Interviewer: What surface of the target does this binder cover?

Designer: A largely helical face of a bacterial PfkB domain protein, along with neighboring loops and a helix near the end of the chain. The binder is a 94-residue minibinder. All structures and outcomes here are computed, not measured.

Interviewer: The target sequence is: MPATEILCVGEVVWDALPAGLFLGGAPFNVACHLAAAGLPVSLVSRVGRDHLGDEAVRRAAWYGVHTDLVQRDDTLPTGLVRVTVDAAGAPSYEIVDPAAWDAIAPTPELLRRAADARAIVFGSLAQRRETSRRTIERLGSADAVRVFDANLRPPHDDAEVVRASLARASVAKLTEAELRRVAEWFRLPDESAARTAAAIAETFGCRVVCVTRGSEGAGLWHDGRWTEHPGFEVEVRDTVGTGDAFLAVLLAGLLRGGADDRTLLRHANLAGAYVATQAGAVPADQPAAAGTAAAAEPRRRPPRPASAAVAEPRAARRAPRAARRDTRWVSHPTKDVLDLVSRGA

The starting binder is: GEEDIKDLILYLMTYYFNQRKGMDVPIFGPMSEEELKKAFKKLSVEEFVELIEELIEQARKFVNITEEDREIAIEMLKELVYMYFEVKEEMEEE

The two are predicted to dock like this:
Amino acid sequence: MPATEILCVGEVVWDALPAGLFLGGAPFNVACHLAAAGLPVSLVSRVGRDHLGDEAVRRAAWYGVHTDLVQRDDTLPTGLVRVTVDAAGAPSYEIVDPAAWDAIAPTPELLRRAADARAIVFGSLAQRRETSRRTIERLGSADAVRVFDANLRPPHDDAEVVRASLARASVAKLTEAELRRVAEWFRLPDESAARTAAAIAETFGCRVVCVTRGSEGAGLWHDGRWTEHPGFEVEVRDTVGTGDAFLAVLLAGLLRGGADDRTLLRHANLAGAYVATQAGAVPADQPAAAGTAAAAEPRRRPPRPASAAVAEPRAARRAPRAARRDTRWVSHPTKDVLDLVSRGA
Amino acid sequence: GEEDIKDLILYLMTYYFNQRKGMDVPIFGPMSEEELKKAFKKLSVEEFVELIEELIEQARKFVNITEEDREIAIEMLKELVYMYFEVKEEMEEE
């Protein structure tokens, strides 16, 4: 039975920040992380016939995400989120409504691919309007793992959409804040994350309910058992996309099978922590020259955010390096590298 | 603990290698020993040194590392060094 791919369904948006435009959207980010992990993944979305739509498709493809299920809209624009920050540093978000991803259509090809998919990842935001909501409701099969990422975005959050989504999900992922919101909406026990997660699983039929706590880690309700992992503290550069990286790795581990729940959480927390140390929602490129690039033409990489300066080029510091041409490696290669490890520590 | 730090190093390697063309297998989470050996066969000594330097740089971004955790990371990195050169020696004998 190998199902062939994972479908990530929903919004593709450009975040309009003071620093510039940054491509995002939870299903887009999850797809990019799954592709970076080497999994076969397709983005299911809709963009406008405009430059932002073209660029979004190009960047998805650059990450290795399959884009043949990204639809084009003749009238609605590619998604945009305007983000403003007040004097106190609090962000204010306006998600343009409607956008092309509100009109995802249930094409015969999409429905056929969804029937064979290994997993389908979806959230609440793309269900804010009827057209995409009804399309998303039609995606899946008895064999597909349906992954609901609550991803609440007021004022586009709707209790009935979330109720229906949880009822269809086998895996649900919520932040602590989202968990409290859901408990309030549906009058669930709220003494602890474990109790609320169990109540969600019992009420809606989820096999897995994951609750993320940011820098404090995560908990996982899985088939009647609650497991926690404290996560990792990191020097934070950018928290955008950390939850999406977490979800991608959690899903990959669940699909592979064999790992216990603490290991699943550890790996997902590592992914989120790593992304938090990077600029942007998806890890920056490494140079293509190491190990594998000699015979292949490298793919183009997305633009880096305008935020942090990279390390200075080594040219300014390097005149004796050519003269030192790795004499350390010639004399005692193993020892020279072991010395590097010791010094770097 | 110990599993956390070892998986951290291996996970950092997953990101390092997945950003590169020519990987023979998809990598989901921390790299397995088999995946490591395949990747190491493709690296020159210079490229392996660059990998180690990158791992150290990225690992330092994880704060609140205890002295015990740092010792675990150093030992893991040393094990990777021994594995790399063992793989290269095996290739010369084939």

Each variant is compared with the parent sequence, the best design so far. What does Y15R+D24K+F28Y do?

Designer: It ranks far higher and becomes the parent sequence. In the binder's first helix, Y15 lies against target Y274 and P283; R15 keeps the Y274 contact and forms a salt bridge with target D285. In the following loop, position 24 has no steady contact either way, and Y28 only grazes the target where F28 rested on its A37. The new charge pair plausibly helps, but no mutation is tested alone.

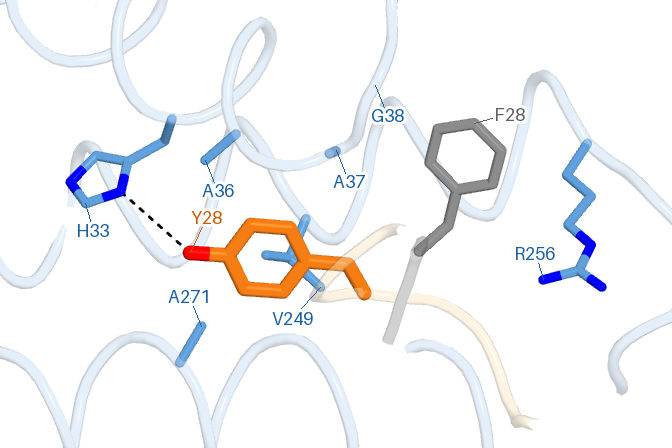
F28Y near target A37, V249 and R256, with the old side chain gray, the new one orange and target residues blue. The close-ups each come from a single predicted structure, whose polar contacts are dashed; the text follows the consensus of the predictions, so the two can differ.

Interviewer: What about D7R, in the first helix?

Designer: That is computed to be strongly unfavorable. Binder D7 forms a salt bridge with target R266 and a hydrogen bond with target H267. Arginine keeps the hydrogen bond but loses the bridge, and bringing a positive charge near R266 probably adds to the cost.

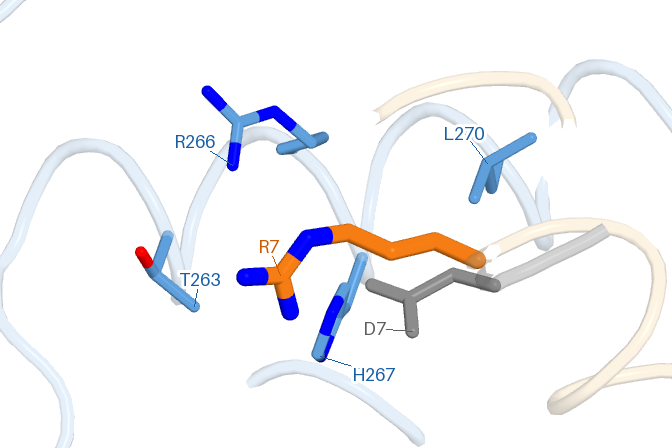
D7R beside target R266, H267 and L270.

Interviewer: How does V49K+L77I fare?

Designer: It ranks much higher, and both mutations carry forward. In the binder's third helix, V49 only brushes target V337 and L340, whereas the longer K49 settles against V337. In the fourth helix, position 77 contacts target V341 before and after. The binder also shifts, so a better fit against this target helix is plausible, though neither mutation can be singled out.

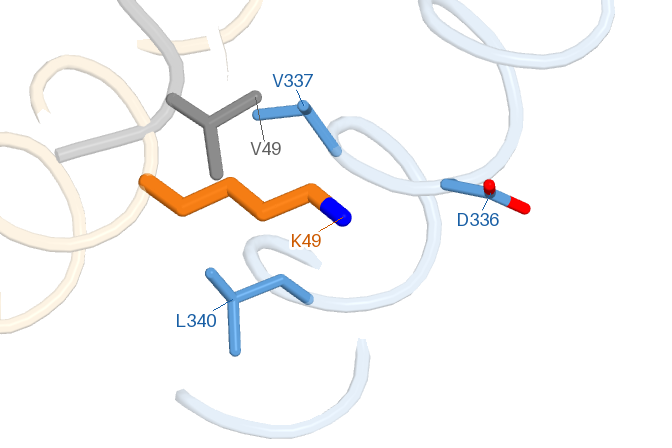
V49K with target D336, V337 and L340.

Interviewer: And K6W+N64Y+Y82D?

Designer: This variant ranks far lower. Binder N64, in a loop, hydrogen-bonds to target E233, and tyrosine gives that up. Binder Y82, in the fourth helix, rests on target T334 and L338, which the short, charged aspartate no longer holds. Position 6 has no steady contact in either form. Either loss could matter.

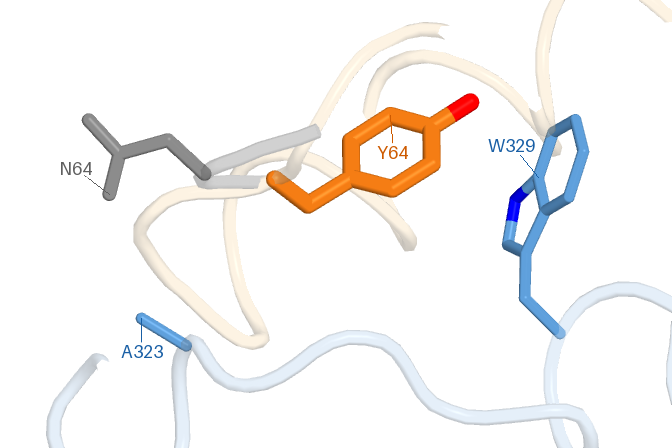
N64Y near target A323 and W329, with the old binder laid onto the new pose.

Interviewer: What happens with E75D?

Designer: The ranking is essentially unchanged, so the parent sequence stays. Binder E75, in the fourth helix, only skims target R321, so the shorter aspartate probably has little to lose. A hydrogen bond from binder K24 to the backbone of target A288 also disappears, suggesting that it matters little.

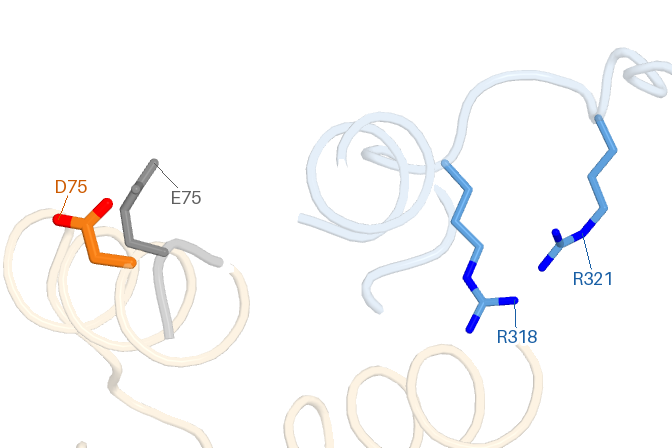
E75D near target R318 and R321.

Interviewer: What does F62W do?

Designer: It is computed to be highly unfavorable. Both rings at this binder loop position sit against target F232, V234 and A273, while elsewhere binder Y82 loses target T334. The larger ring may fit poorly, but the contacts don't clearly explain so large a drop.

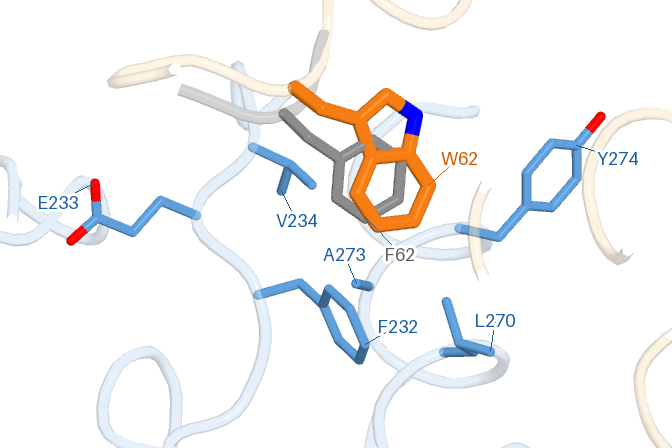
F62W among target F232, V234 and A273.

Interviewer: And P26I, in the loop after the first helix?

Designer: It ranks much lower. Proline rests on target A37, which isoleucine hardly reaches. The binder shifts, and its I27 loses a backbone hydrogen bond with target A36. Proline's rigid ring may hold the loop in a shape that suits this surface.

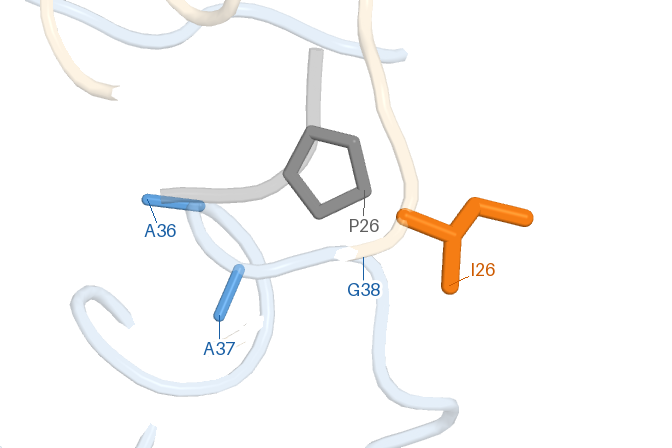
P26I beside target A36, A37 and G38.

Interviewer: How about E53F, in the third helix?

Designer: That one is computed to be unfavorable. Binder E53 leans on target L340, while phenylalanine finds no steady partner as the pose moves. A more hydrophobic side chain does not guarantee better packing.

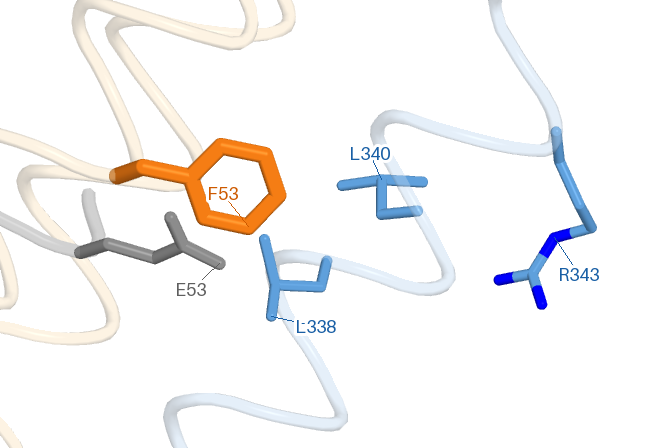
E53F near target L338, L340 and R343.

Interviewer: What comes of D7N?

Designer: It ranks far lower. Asparagine still touches target R266 and gains a hydrogen bond to target H267, but it cannot form aspartate's salt bridge with R266. Binder D4 loses contacts too. Since the two side chains are similar in size, this result and D7R together suggest that the negative charge matters.

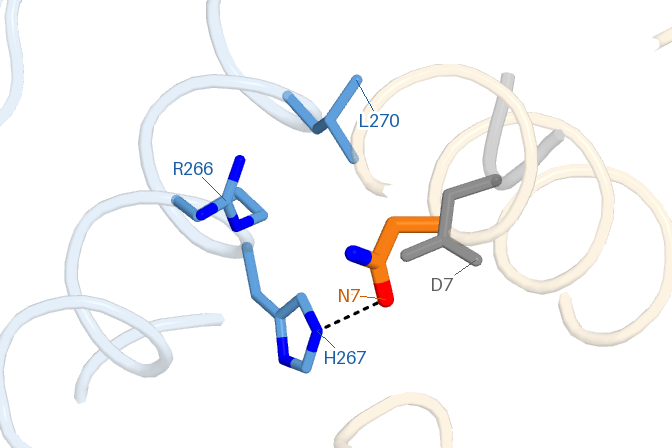
D7N with target R266, H267 and L270.

Interviewer: And I56A+I72A+E79D?

Designer: The combination is computed to be very unfavorable. In the binder's third helix, I56 lies against target G344; A56 meets target T334 instead, in a shifted pose. Binder R60 loses its hydrogen bond to the G344 backbone, and binder Y82 loses its packing. Positions 72 and 79, in the fourth helix, have no steady target contact but could affect the fold, so the cause stays unresolved.

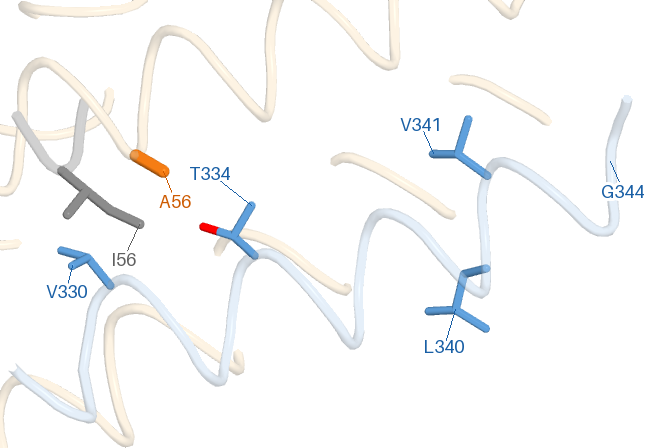
I56A near target T334, V341 and G344.

Interviewer: Where does P26S+Y82R land?

Designer: It ranks lower. Binder S26 trades proline's packing on target A37 for a hydrogen bond to its backbone. Binder R82 loses the tyrosine's contacts with target T334 and L338. A looser loop or the missing aromatic ring could be responsible.

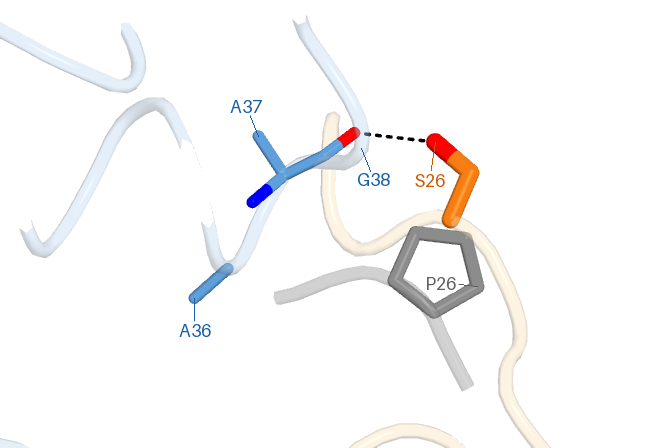
P26S next to target A36, A37 and G38.

Interviewer: What about D7P+Y28F?

Designer: This pair ranks far lower. Binder P7 touches target H267 but has no salt bridge with target R266, and proline can distort a helix. Binder F28 keeps target V249 and gains H267, while leaving A252, G253 and R256. The lost charge fits the other position 7 results, although Y28F may contribute.

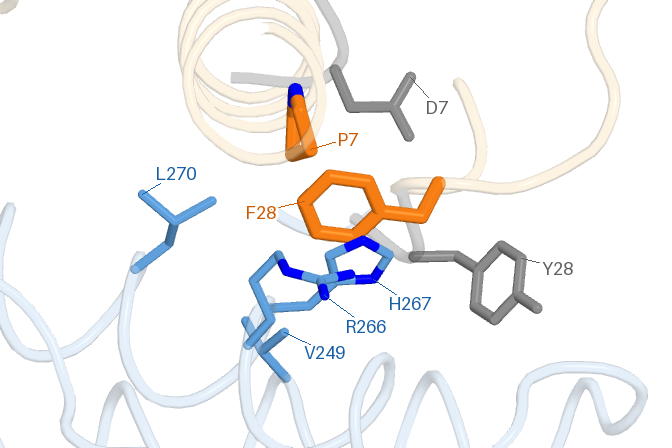
D7P+Y28F near target V249, R266 and H267, with the old binder laid onto the new pose.

Interviewer: How does E75Y+I77V compare?

Designer: It is computed to be strongly unfavorable. Binder Y75 lacks even glutamate's faint contact with target R321, and V77 still meets target V341. The pose shifts, and the binder's P26 and I27 lose contacts with target A37 and A36. The smaller valine might seat the fourth helix differently, but the local contacts offer no clear explanation.

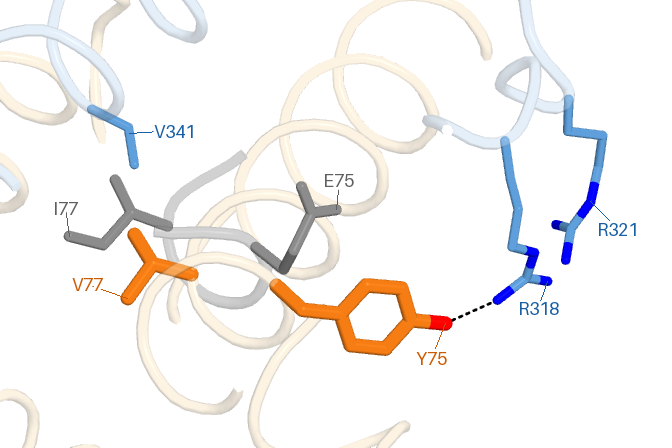
E75Y+I77V with target R318, R321 and V341.

Interviewer: And N64Q?

Designer: It ranks lower. Binder N64 touches and hydrogen-bonds to target E233, whereas glutamine makes no steady contact. Both carry an amide, so reach and geometry probably matter, consistent with tyrosine also losing that bond.

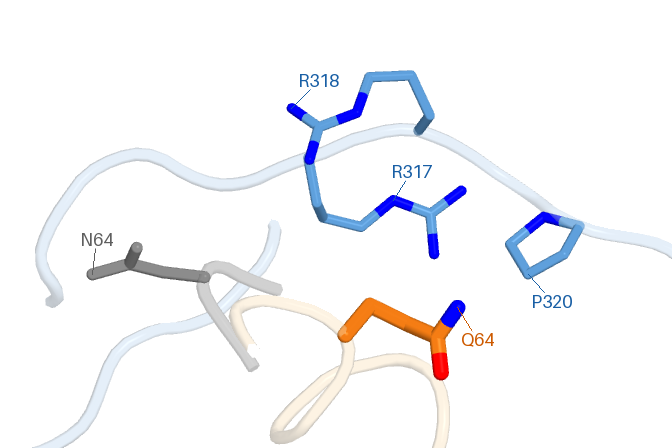
N64Q near target R317, R318 and P320, with the old binder laid onto the new pose.

Interviewer: What does Q58V do, in the third helix?

Designer: It is computed to be favorable and is kept. Binder Q58 only grazes target Y274 and Q278, while valine sits against Y274, whose ring probably suits a compact nonpolar neighbor. The shifted pose may matter too: binder R15 gains a hydrogen bond to target H33 and binder Y11 meets target V249, though binder D4 loses its hydrogen bond to target H229.

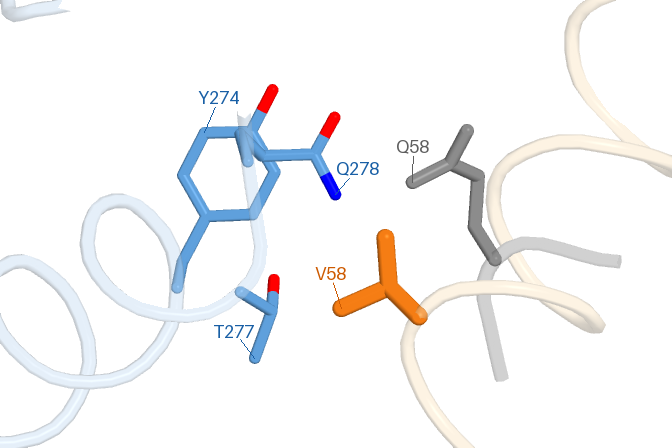
Q58V beside target Y274, T277 and Q278.

Interviewer: Which design is best overall?

Designer: The one carrying Y15R+D24K+F28Y+V49K+Q58V+L77I. It ranks far higher than the start, and its interface is predicted with confidence.

Its sequence is: GEEDIKDLILYLMTRYFNQRKGMKVPIYGPMSEEELKKAFKKLSVEEFKELIEELIEVARKFVNITEEDREIAIEMIKELVYMYFEVKEEMEEE

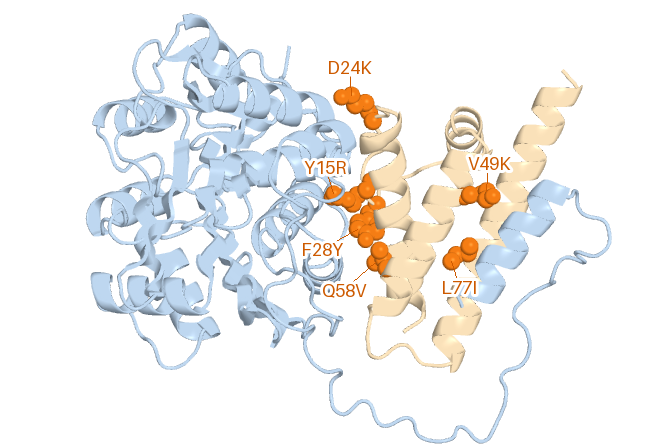
The final complex, with the target pale blue, the binder pale orange and side chains that differ from the start as orange spheres.

Interviewer: So what does this target want from a binder?

Designer: The predictions favor a negative charge at binder position 7, facing target R266. Around target Y274, they favor packing from binder Y11, L12 and V58. Binder R15 joins them, though in the final model it hydrogen-bonds to target H33 and the P283 backbone rather than pairing with D285.

In the binder's loops, they favor phenylalanine at 62 against target F232 and V234, a short amide at 64 for target E233, and proline at 26. Along the target helix from P333 to G344, the favored designs offer mostly nonpolar surface, including binder I56, I77, V81, Y82, F85 and the long chain of K49, though none of these is tested alone.

The predictions argue against removing the charge at 7, enlarging the ring at 62, lengthening the amide at 64, replacing P26 or putting phenylalanine at 53. Shrinking I56 or placing a charge at 82 also looks risky, but that evidence comes only from combined mutations.